A phenylalanine at the very end of the chain was the landmark of this site on the target, a DUF2750 domain-containing protein from Reinekea. The starting binder, a nanobody, cupped that ring and also reached across a neighbouring helix rich in glutamates.

Target sequence: MSNPNPYQHLEQLDSQERYEYLVETALEQQEIWILSDNKGFVLLNSEDGDCLPIWPHKECAQQWVHGDWKACEPQSIDLNAWQTRWVPGLTEDQVVVAVFPNRQEEAIVVNPSDIDDDLSNAMSF

Starting nanobody: EVQLVESGGGLVQTGDSLRLSCAASGSSVTPFLMAWFRQAPGKQRELVARVTSSGSADYADFAKVRFTISRDTAKQTVYLQMSSLRPEDTAVYYCAVKLFLKPYWGQGTQVTVSS

Backbone model:
Amino acid sequence: MSNPNPYQHLEQLDSQERYEYLVETALEQQEIWILSDNKGFVLLNSEDGDCLPIWPHKECAQQWVHGDWKACEPQSIDLNAWQTRWVPGLTEDQVVVAVFPNRQEEAIVVNPSDIDDDLSNAMSF
Amino acid sequence: EVQLVESGGGLVQTGDSLRLSCAASGSSVTPFLMAWFRQAPGKQRELVARVTSSGSADYADFAKVRFTISRDTAKQTVYLQMSSLRPEDTAVYYCAVKLFLKPYWGQGTQVTVSS
Repeated sequence: MSNPNPYQHLEQLDSQERYEYLVETALEQQEIWILSDNKGFVLLNSEDGDCLPIWPHKECAQQWVHGDWKACEPQSIDLNAWQTRWVPGLTEDQVVVAVFPNRQEEAIVVNPSDIDDDLSNAMSF
Repeated sequence: EVQLVESGGGLVQTGDSLRLSCAASGSSVTPFLMAWFRQAPGKQRELVARVTSSGSADYADFAKVRFTISRDTAKQTVYLQMSSLRPEDTAVYYCAVKLFLKPYWGQGTQVTVSS
């Protein structure tokens, strides 16, 4: 949507920090963002298998709406739906998650249950 | 690396109030979670209160009535307002911050409440 990204400063974070930022942001906003089109959810195909890219903010996902993904739109997933429906489904389908990829397509790739574990532990010291 | 600096501790009398402060530095990103813990001699460290970056706060039972946690996001500072202090509140009070899912701890500030 908007060409300016108010979260552009987050591109300076390394992949581990972007992962941790996503977990914290999901708890605060109660949502996670993906890309979808009229056929369903966009997956990345790699040598490691299919993975679902996720973002902490709509504007971060929007930066990827170009080229082959020009027909896609950001879609929010509320955190309850993520934990109760998406994580089990992705796990059953053996889909891994690419968390907050940067412009060089670098990201921490984890099992969906790893994210769920970190969400559960984020409020503890 | 995140640095935490506590201040505001000291010796007070029963019934007095104190305000503890803790400033976090060393990160350009706002800490997700800030908290106060305390540890009396011979006891385990215990949570007093915690507050998220959105302002949601949780308190230990002993603190719910007499203590208030707050934070100033612009200053990356967390406060603990302690009222109606009692001798059993005597402890070292520790600031804690969680940023990028990692805990950071201050060195602690002594609060002593005399009869």

All the structures and changes in binding here were computed, and none was measured. Numbering runs sequentially along each chain, without an antibody scheme.

The target's terminal Phe125 lay against the binder's Leu33, Ala35, Phe37, Ala96, Lys98 and Trp105. Beside it, target Met123 met binder Phe32, Leu33, Arg50 and Thr52. On the target's helix, Glu24 accepted hydrogen bonds from the backbone of CDR3 residues Phe100 and Leu101, and Glu28 bonded to Ser53 and Ser54 of CDR2. Each design was built on the best one so far, which I'll call the working design. Mutations always refer to the binder.

The first design combined F32Y, K98Q and F100Y. Phe32, in CDR1, had packed on the target's Glu24, Leu27, Glu28, Ala122 and Met123. Lys98, in CDR3, had hydrogen-bonded to the target backbone at Asn121, Ala122 and Ser124, while Phe100 had covered Leu13, Glu17, Glu20 and Tyr21. Think of this set as a large predicted downgrade to binding. No reliable pose emerged, and the blame could not be divided among the added hydroxyls and the lost charge.

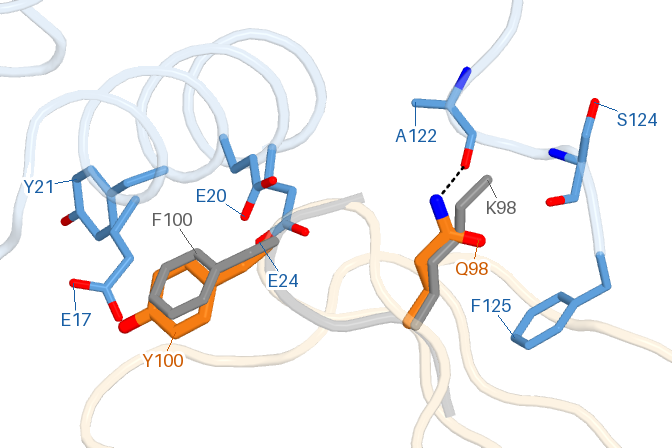
F100Y and K98Q near target Glu17, Tyr21, Glu24 and Phe125, with old side chains in gray, new ones in orange and target residues in blue. Here and below, any dashes link polar atoms that lie close in one sampled model; the text goes by what most predictions agree on, which may be fewer bonds.

K98Y, on its own, replaced the lysine that ran along the target's tail from Asn121 to Phe125. Predicted binding was far worse than that of the working design, and the complex could not be modelled with confidence. A slender, flexible chain tipped with an ammonium group can reach several backbone carbonyls, which a rigid phenol probably could not.

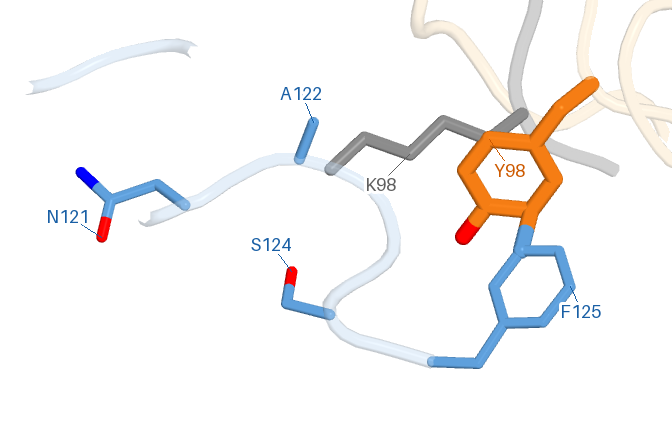
K98Y beside target Asn121, Ala122, Ser124 and Phe125.

F32I put a branched aliphatic side chain in place of the ring between the target's Leu27 and Met123. This variant was predicted to bind less avidly than the working design. Its placement was uncertain, but the result suggested that being hydrophobic was not enough, and that the ring's size and flat shape mattered.

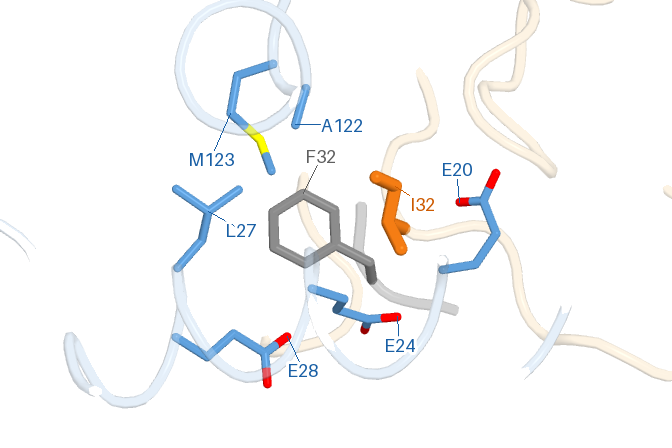
F32I with target Glu24, Leu27, Glu28 and Met123.

K98V shortened the side chain that had bonded to the tail's backbone and rested on target Phe125. Predicted affinity went down, with no dependable pose to inspect. Valine, like tyrosine, lacks lysine's charged tip, so the loss of those backbone hydrogen bonds was a plausible common cause.

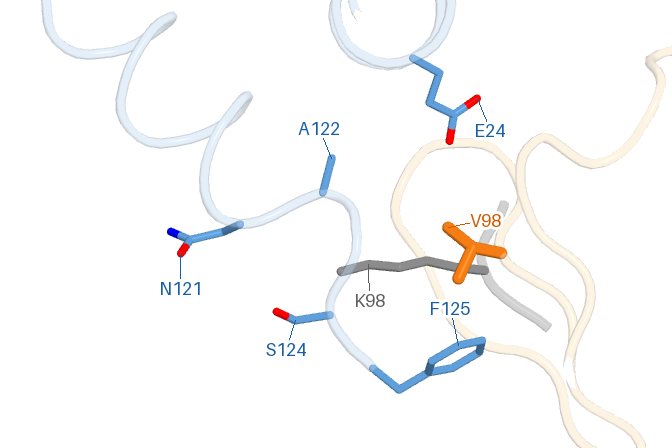
K98V near target Asn121, Ala122, Ser124 and Phe125.

F32K introduced a positive charge where the ring had touched target Glu24 and Glu28 as well as Leu27 and Met123. Count it as a downgrade to predicted binding. The binder was not placed convincingly. Despite the nearby acids, this spot seemed to need broad nonpolar contact, which the carbon portions of glutamates can also provide.

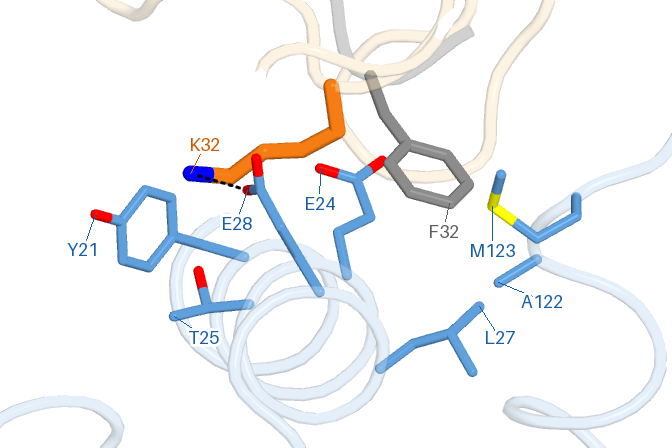
F32K among target Glu24, Leu27, Glu28 and Met123.

Next came F32L, S53A and K98R together, altering the ring on target Leu27, a hydroxyl bonded to Glu28 and the lysine on the tail. Binding was computed to be much weaker than the working design's, and the pose was unreliable. Arginine kept the charge but has a wider head, and leucine is smaller than phenylalanine. Either could have hurt, though no mutation was isolated.

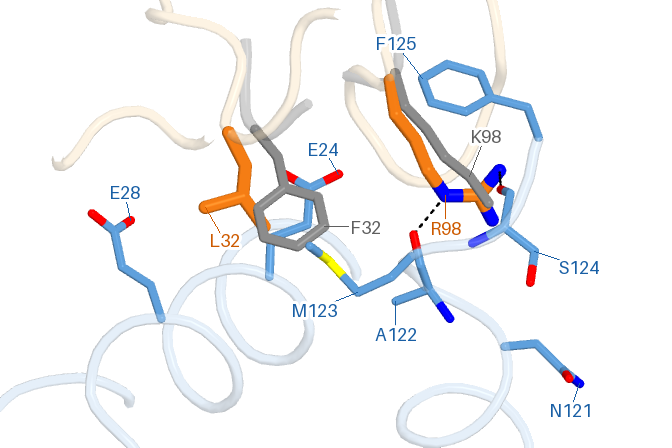
K98R and F32L with target Glu24, Glu28, Met123 and Phe125.

Another design carried T52V, S53N and A96S. Thr52 had leaned on target Met123, Ser53 had bonded to Glu28, and Ala96 had lined the pocket for Phe125. The variant was expected to bind less tightly than the working design. No trustworthy structure came back, so a hydroxyl intruding on that nonpolar pocket was only one possible cause.

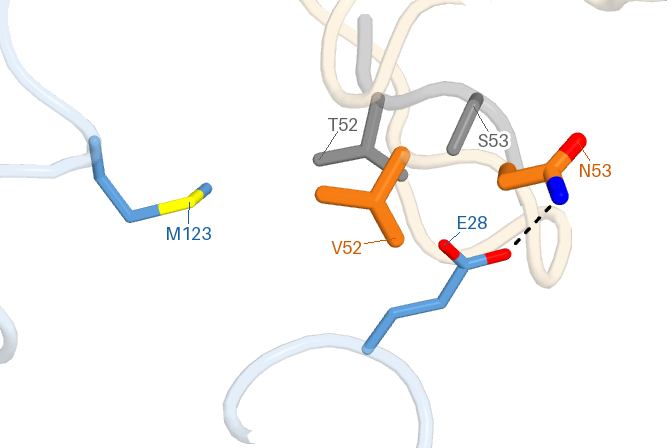
T52V and S53N next to target Glu28 and Met123.

V97P changed a residue at the base of CDR3 that only grazed target Phe125. Predicted affinity fell sharply, and the docking was uncertain. Proline removes a backbone NH and restricts the chain, so it may have distorted the strand that positions the binder's Ala96 and Lys98.

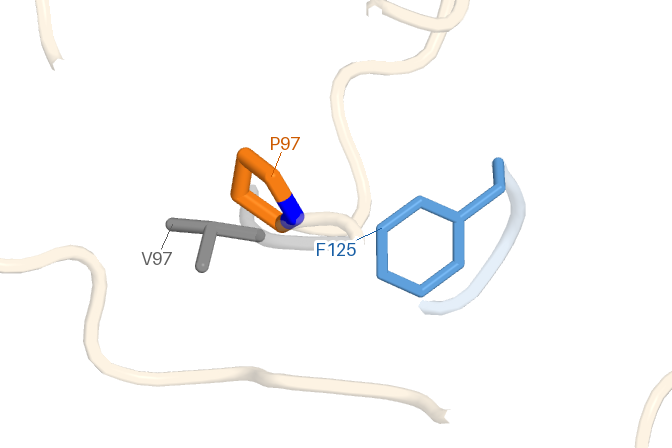
V97P, laid onto the earlier design's pose, near target Phe125.

F100L swapped the CDR3 ring lying over target Leu13, Glu17, Glu20 and Tyr21 for a smaller hydrophobe. Think of it as a predicted upgrade, and this became the working design. Leu100 gave up Leu13 but kept the other packing contacts and the backbone hydrogen bond to Glu24. Since it gained no new partner, the likely benefit was an easier fit against the helix.

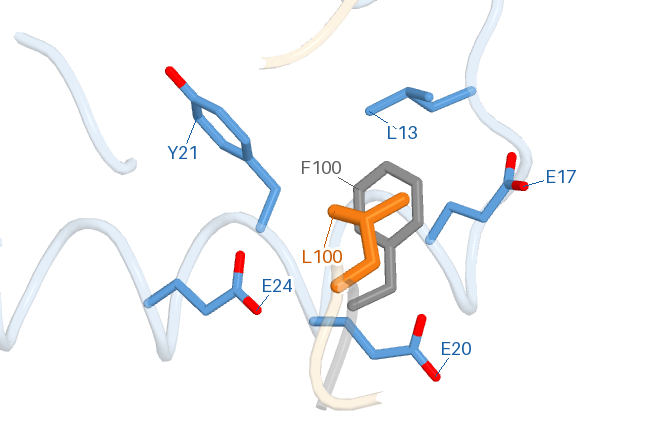
F100L against target Leu13, Glu17, Glu20, Tyr21 and Glu24.

L100R then placed a cation where leucine had packed on target Glu17, Glu20 and Tyr21. Modelled binding was worse than that of the working design. Arg100 formed a salt bridge with Glu17 but lost Tyr21, and the binder's Leu101 came away from target Ala122. An exposed ion pair apparently did not repay the lost packing.

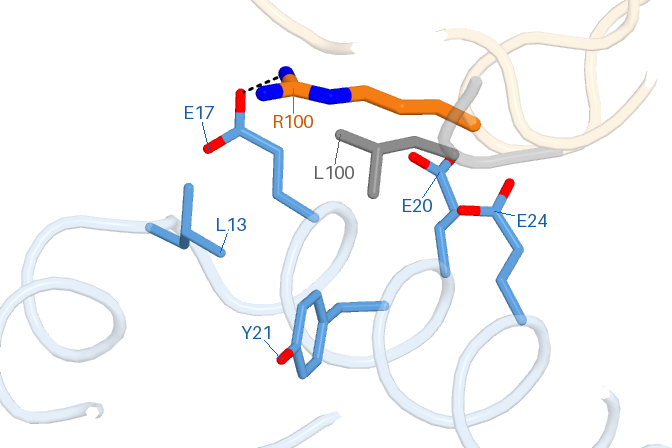
L100R with target Glu17, Glu20, Tyr21 and Glu24.

S28D altered a CDR1 serine that just brushed target His9. The variant was predicted to bind more avidly than the working design and took its place. Asp28 made only glancing contact with the target's His9 and Gln12, too little to explain the gain.

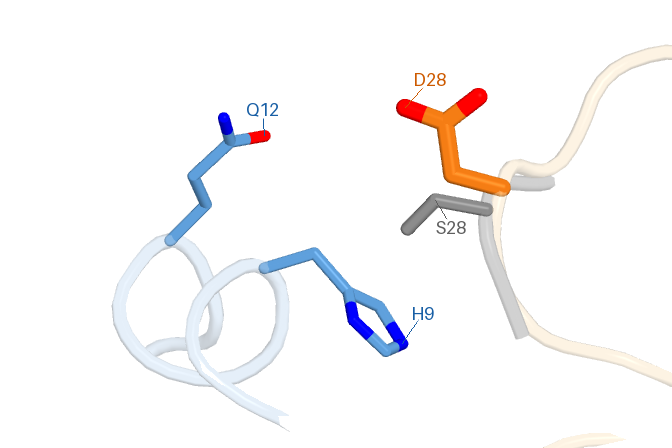
S28D near target His9 and Gln12.

The following design reversed that mutation with D28S and added T52S and S53A. Asp28 had sat at the rim, Thr52 had packed on target Met123, and Ser53 was by now hardly touching Glu28. Predicted affinity went up, making this the working design, with F100L, T52S and S53A as its mutations. Ser52 hydrogen-bonded to target Glu28 and Ala53 stayed peripheral, while binder Lys98 lost its packing on Ala122 and Ser124. Smaller side chains may have let CDR2 settle more comfortably, but their individual shares were unknown.

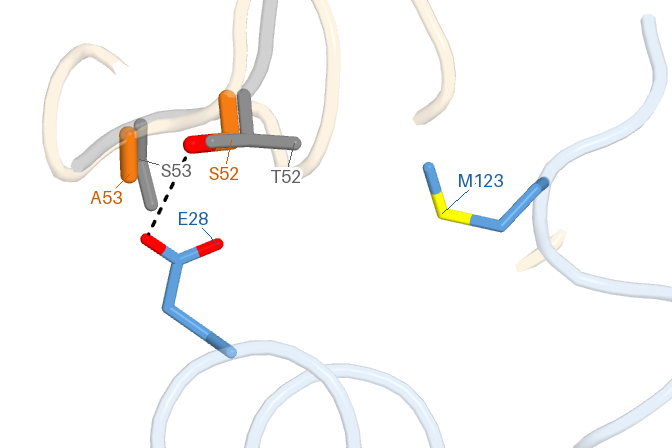
T52S and S53A beside target Glu28 and Met123.

P103H replaced a CDR3 proline that rested on target Phe125. It amounted to a major downgrade in predicted binding. His103 still packed on Phe125, although the bond from binder Ser52 to target Glu28 disappeared. Those contacts hardly explained so large a drop; perhaps proline had been holding the loop in shape.

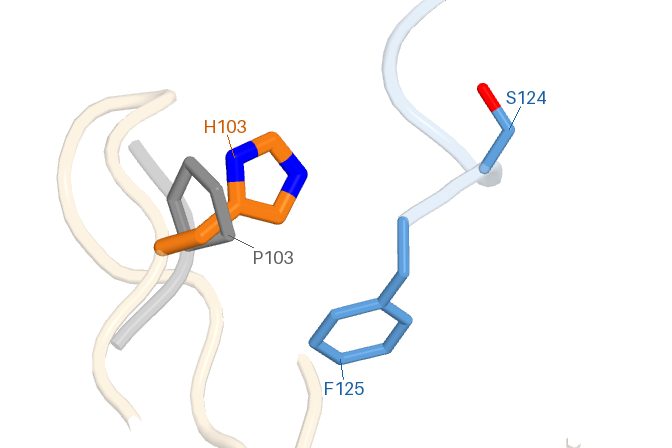
P103H near target Ser124 and Phe125.

V29L lengthened a CDR1 side chain that packed on target Tyr21. Computed binding was better than that of the working design, so the mutation was carried forward. Leu29 traded Tyr21 for light contact with His9, Leu10 and Leu13, and binder Lys98 regained its packing on Ala122. A subtle reseating of the loops may have helped. The Ser52 bond to Glu28 vanished here too, suggesting that it was dispensable.

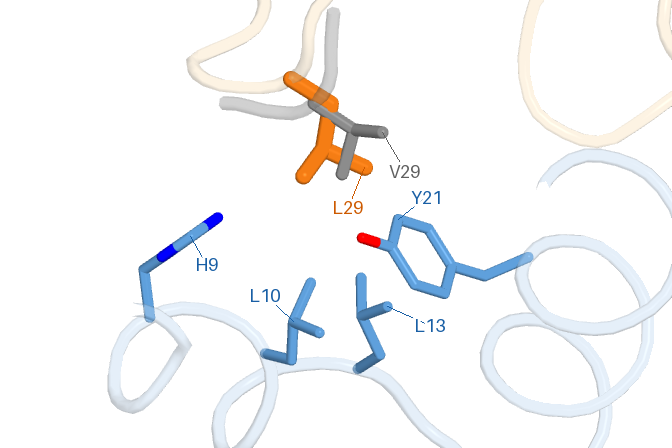
V29L with target His9, Leu10, Leu13 and Tyr21.

F32N put a small amide in place of the ring on target Glu24, Leu27, Ala122 and Met123. The variant was expected to bind far less avidly than the working design, and it yielded no credible pose. As with isoleucine and lysine, the new side chain probably could not fill the space between the target's helix and tail.

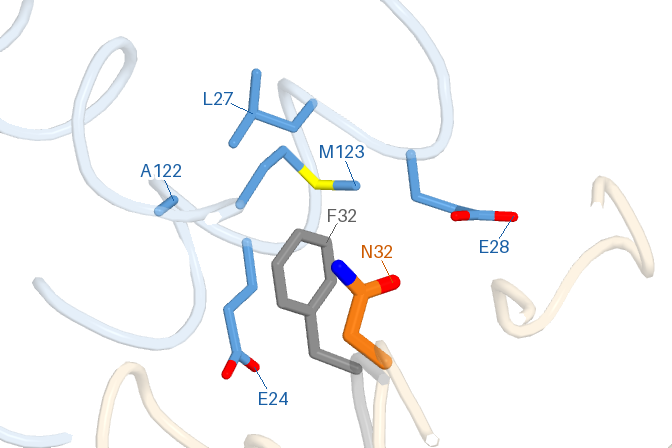
F32N among target Glu24, Leu27, Ala122 and Met123.

L100Y brought an aromatic ring back to the position facing target Glu17, Glu20 and Tyr21. Predicted affinity dropped steeply. Tyr100 kept those partners and the backbone bond to Glu24, and reached Leu13 as phenylalanine had. The contacts alone did not account for the loss, but both rings fared worse than leucine, hinting that bulk was unwelcome.

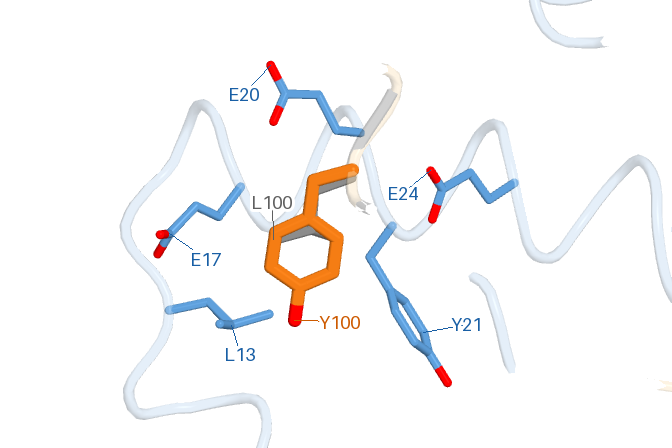
L100Y against target Leu13, Glu17, Glu20 and Tyr21.

L33F, S54W and K98N were tried together. Leu33 had packed on target Met123 and Phe125, Ser54 had bonded to Glu28 through both backbone and side chain, and Lys98 had held the tail. Think of the combination as a severe predicted downgrade. With no reliable pose, crowding and lost hydrogen bonds were both plausible, and no single mutation could be blamed.

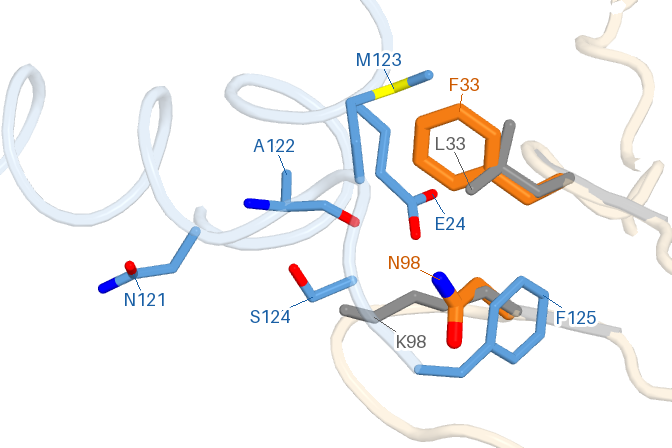
K98N and L33F, laid onto the earlier design's pose, with target Ala122, Met123, Ser124 and Phe125.

L100K offered a lysine in place of the leucine on target Glu17, Glu20 and Tyr21. Predicted binding was far worse than that of the working design. Lys100 packed only on Glu20, without a salt bridge, and lost the backbone bond to Glu24. Binder Phe32 picked up contact with Glu28, but Leu101 left Ala122, as it had with arginine. A long, charged side chain seemed to unseat the tip of CDR3.

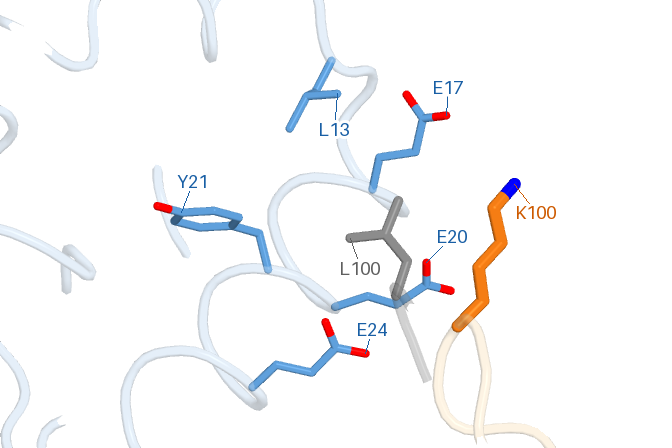
L100K with target Glu17, Glu20, Tyr21 and Glu24.

The best design overall carried V29L, T52S, S53A and F100L. It was predicted to bind far better than the starting nanobody, with a confidently modelled interface.

Final sequence: EVQLVESGGGLVQTGDSLRLSCAASGSSLTPFLMAWFRQAPGKQRELVARVSASGSADYADFAKVRFTISRDTAKQTVYLQMSSLRPEDTAVYYCAVKLLLKPYWGQGTQVTVSS

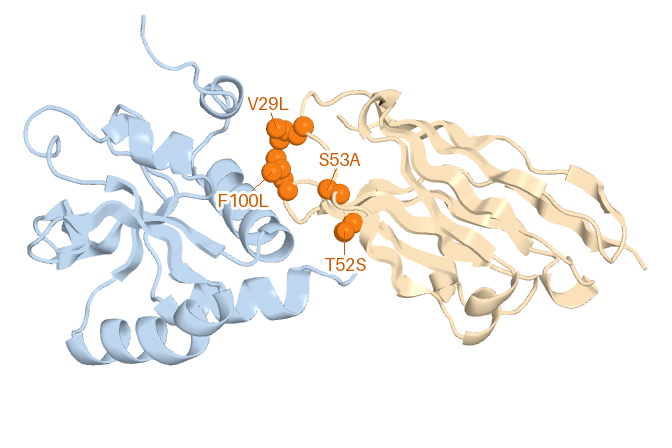
The whole final complex, with the target in pale blue, the binder in pale orange and the side chains that differ from the start as orange spheres.

The predictions favored a binder that enclosed the target's Phe125 in a mostly nonpolar pocket, formed here by Leu33, Ala35, Phe37, Ala96 and Trp105. Binder Phe32 bridged target Leu27 and Met123, while Lys98 and Arg50 hydrogen-bonded to the tail's backbone. Every design that replaced Phe32 or Lys98 was predicted to bind worse.

Along the target's helix, the favored arrangement was leucine at binder positions 100 and 101, with their backbone bonded to Glu24, Ser54 holding Glu28, and Lys102 forming a salt bridge with Glu20. Leucine at 29 and the small Ser52 and Ala53 pair suited the edges. The predictions argued against proline at 97, histidine in place of Pro103, and aromatic rings at 100. They also disfavored positive charges at 32 or 100, where nonpolar fit appeared to matter more than pairing with the target's nearby glutamates.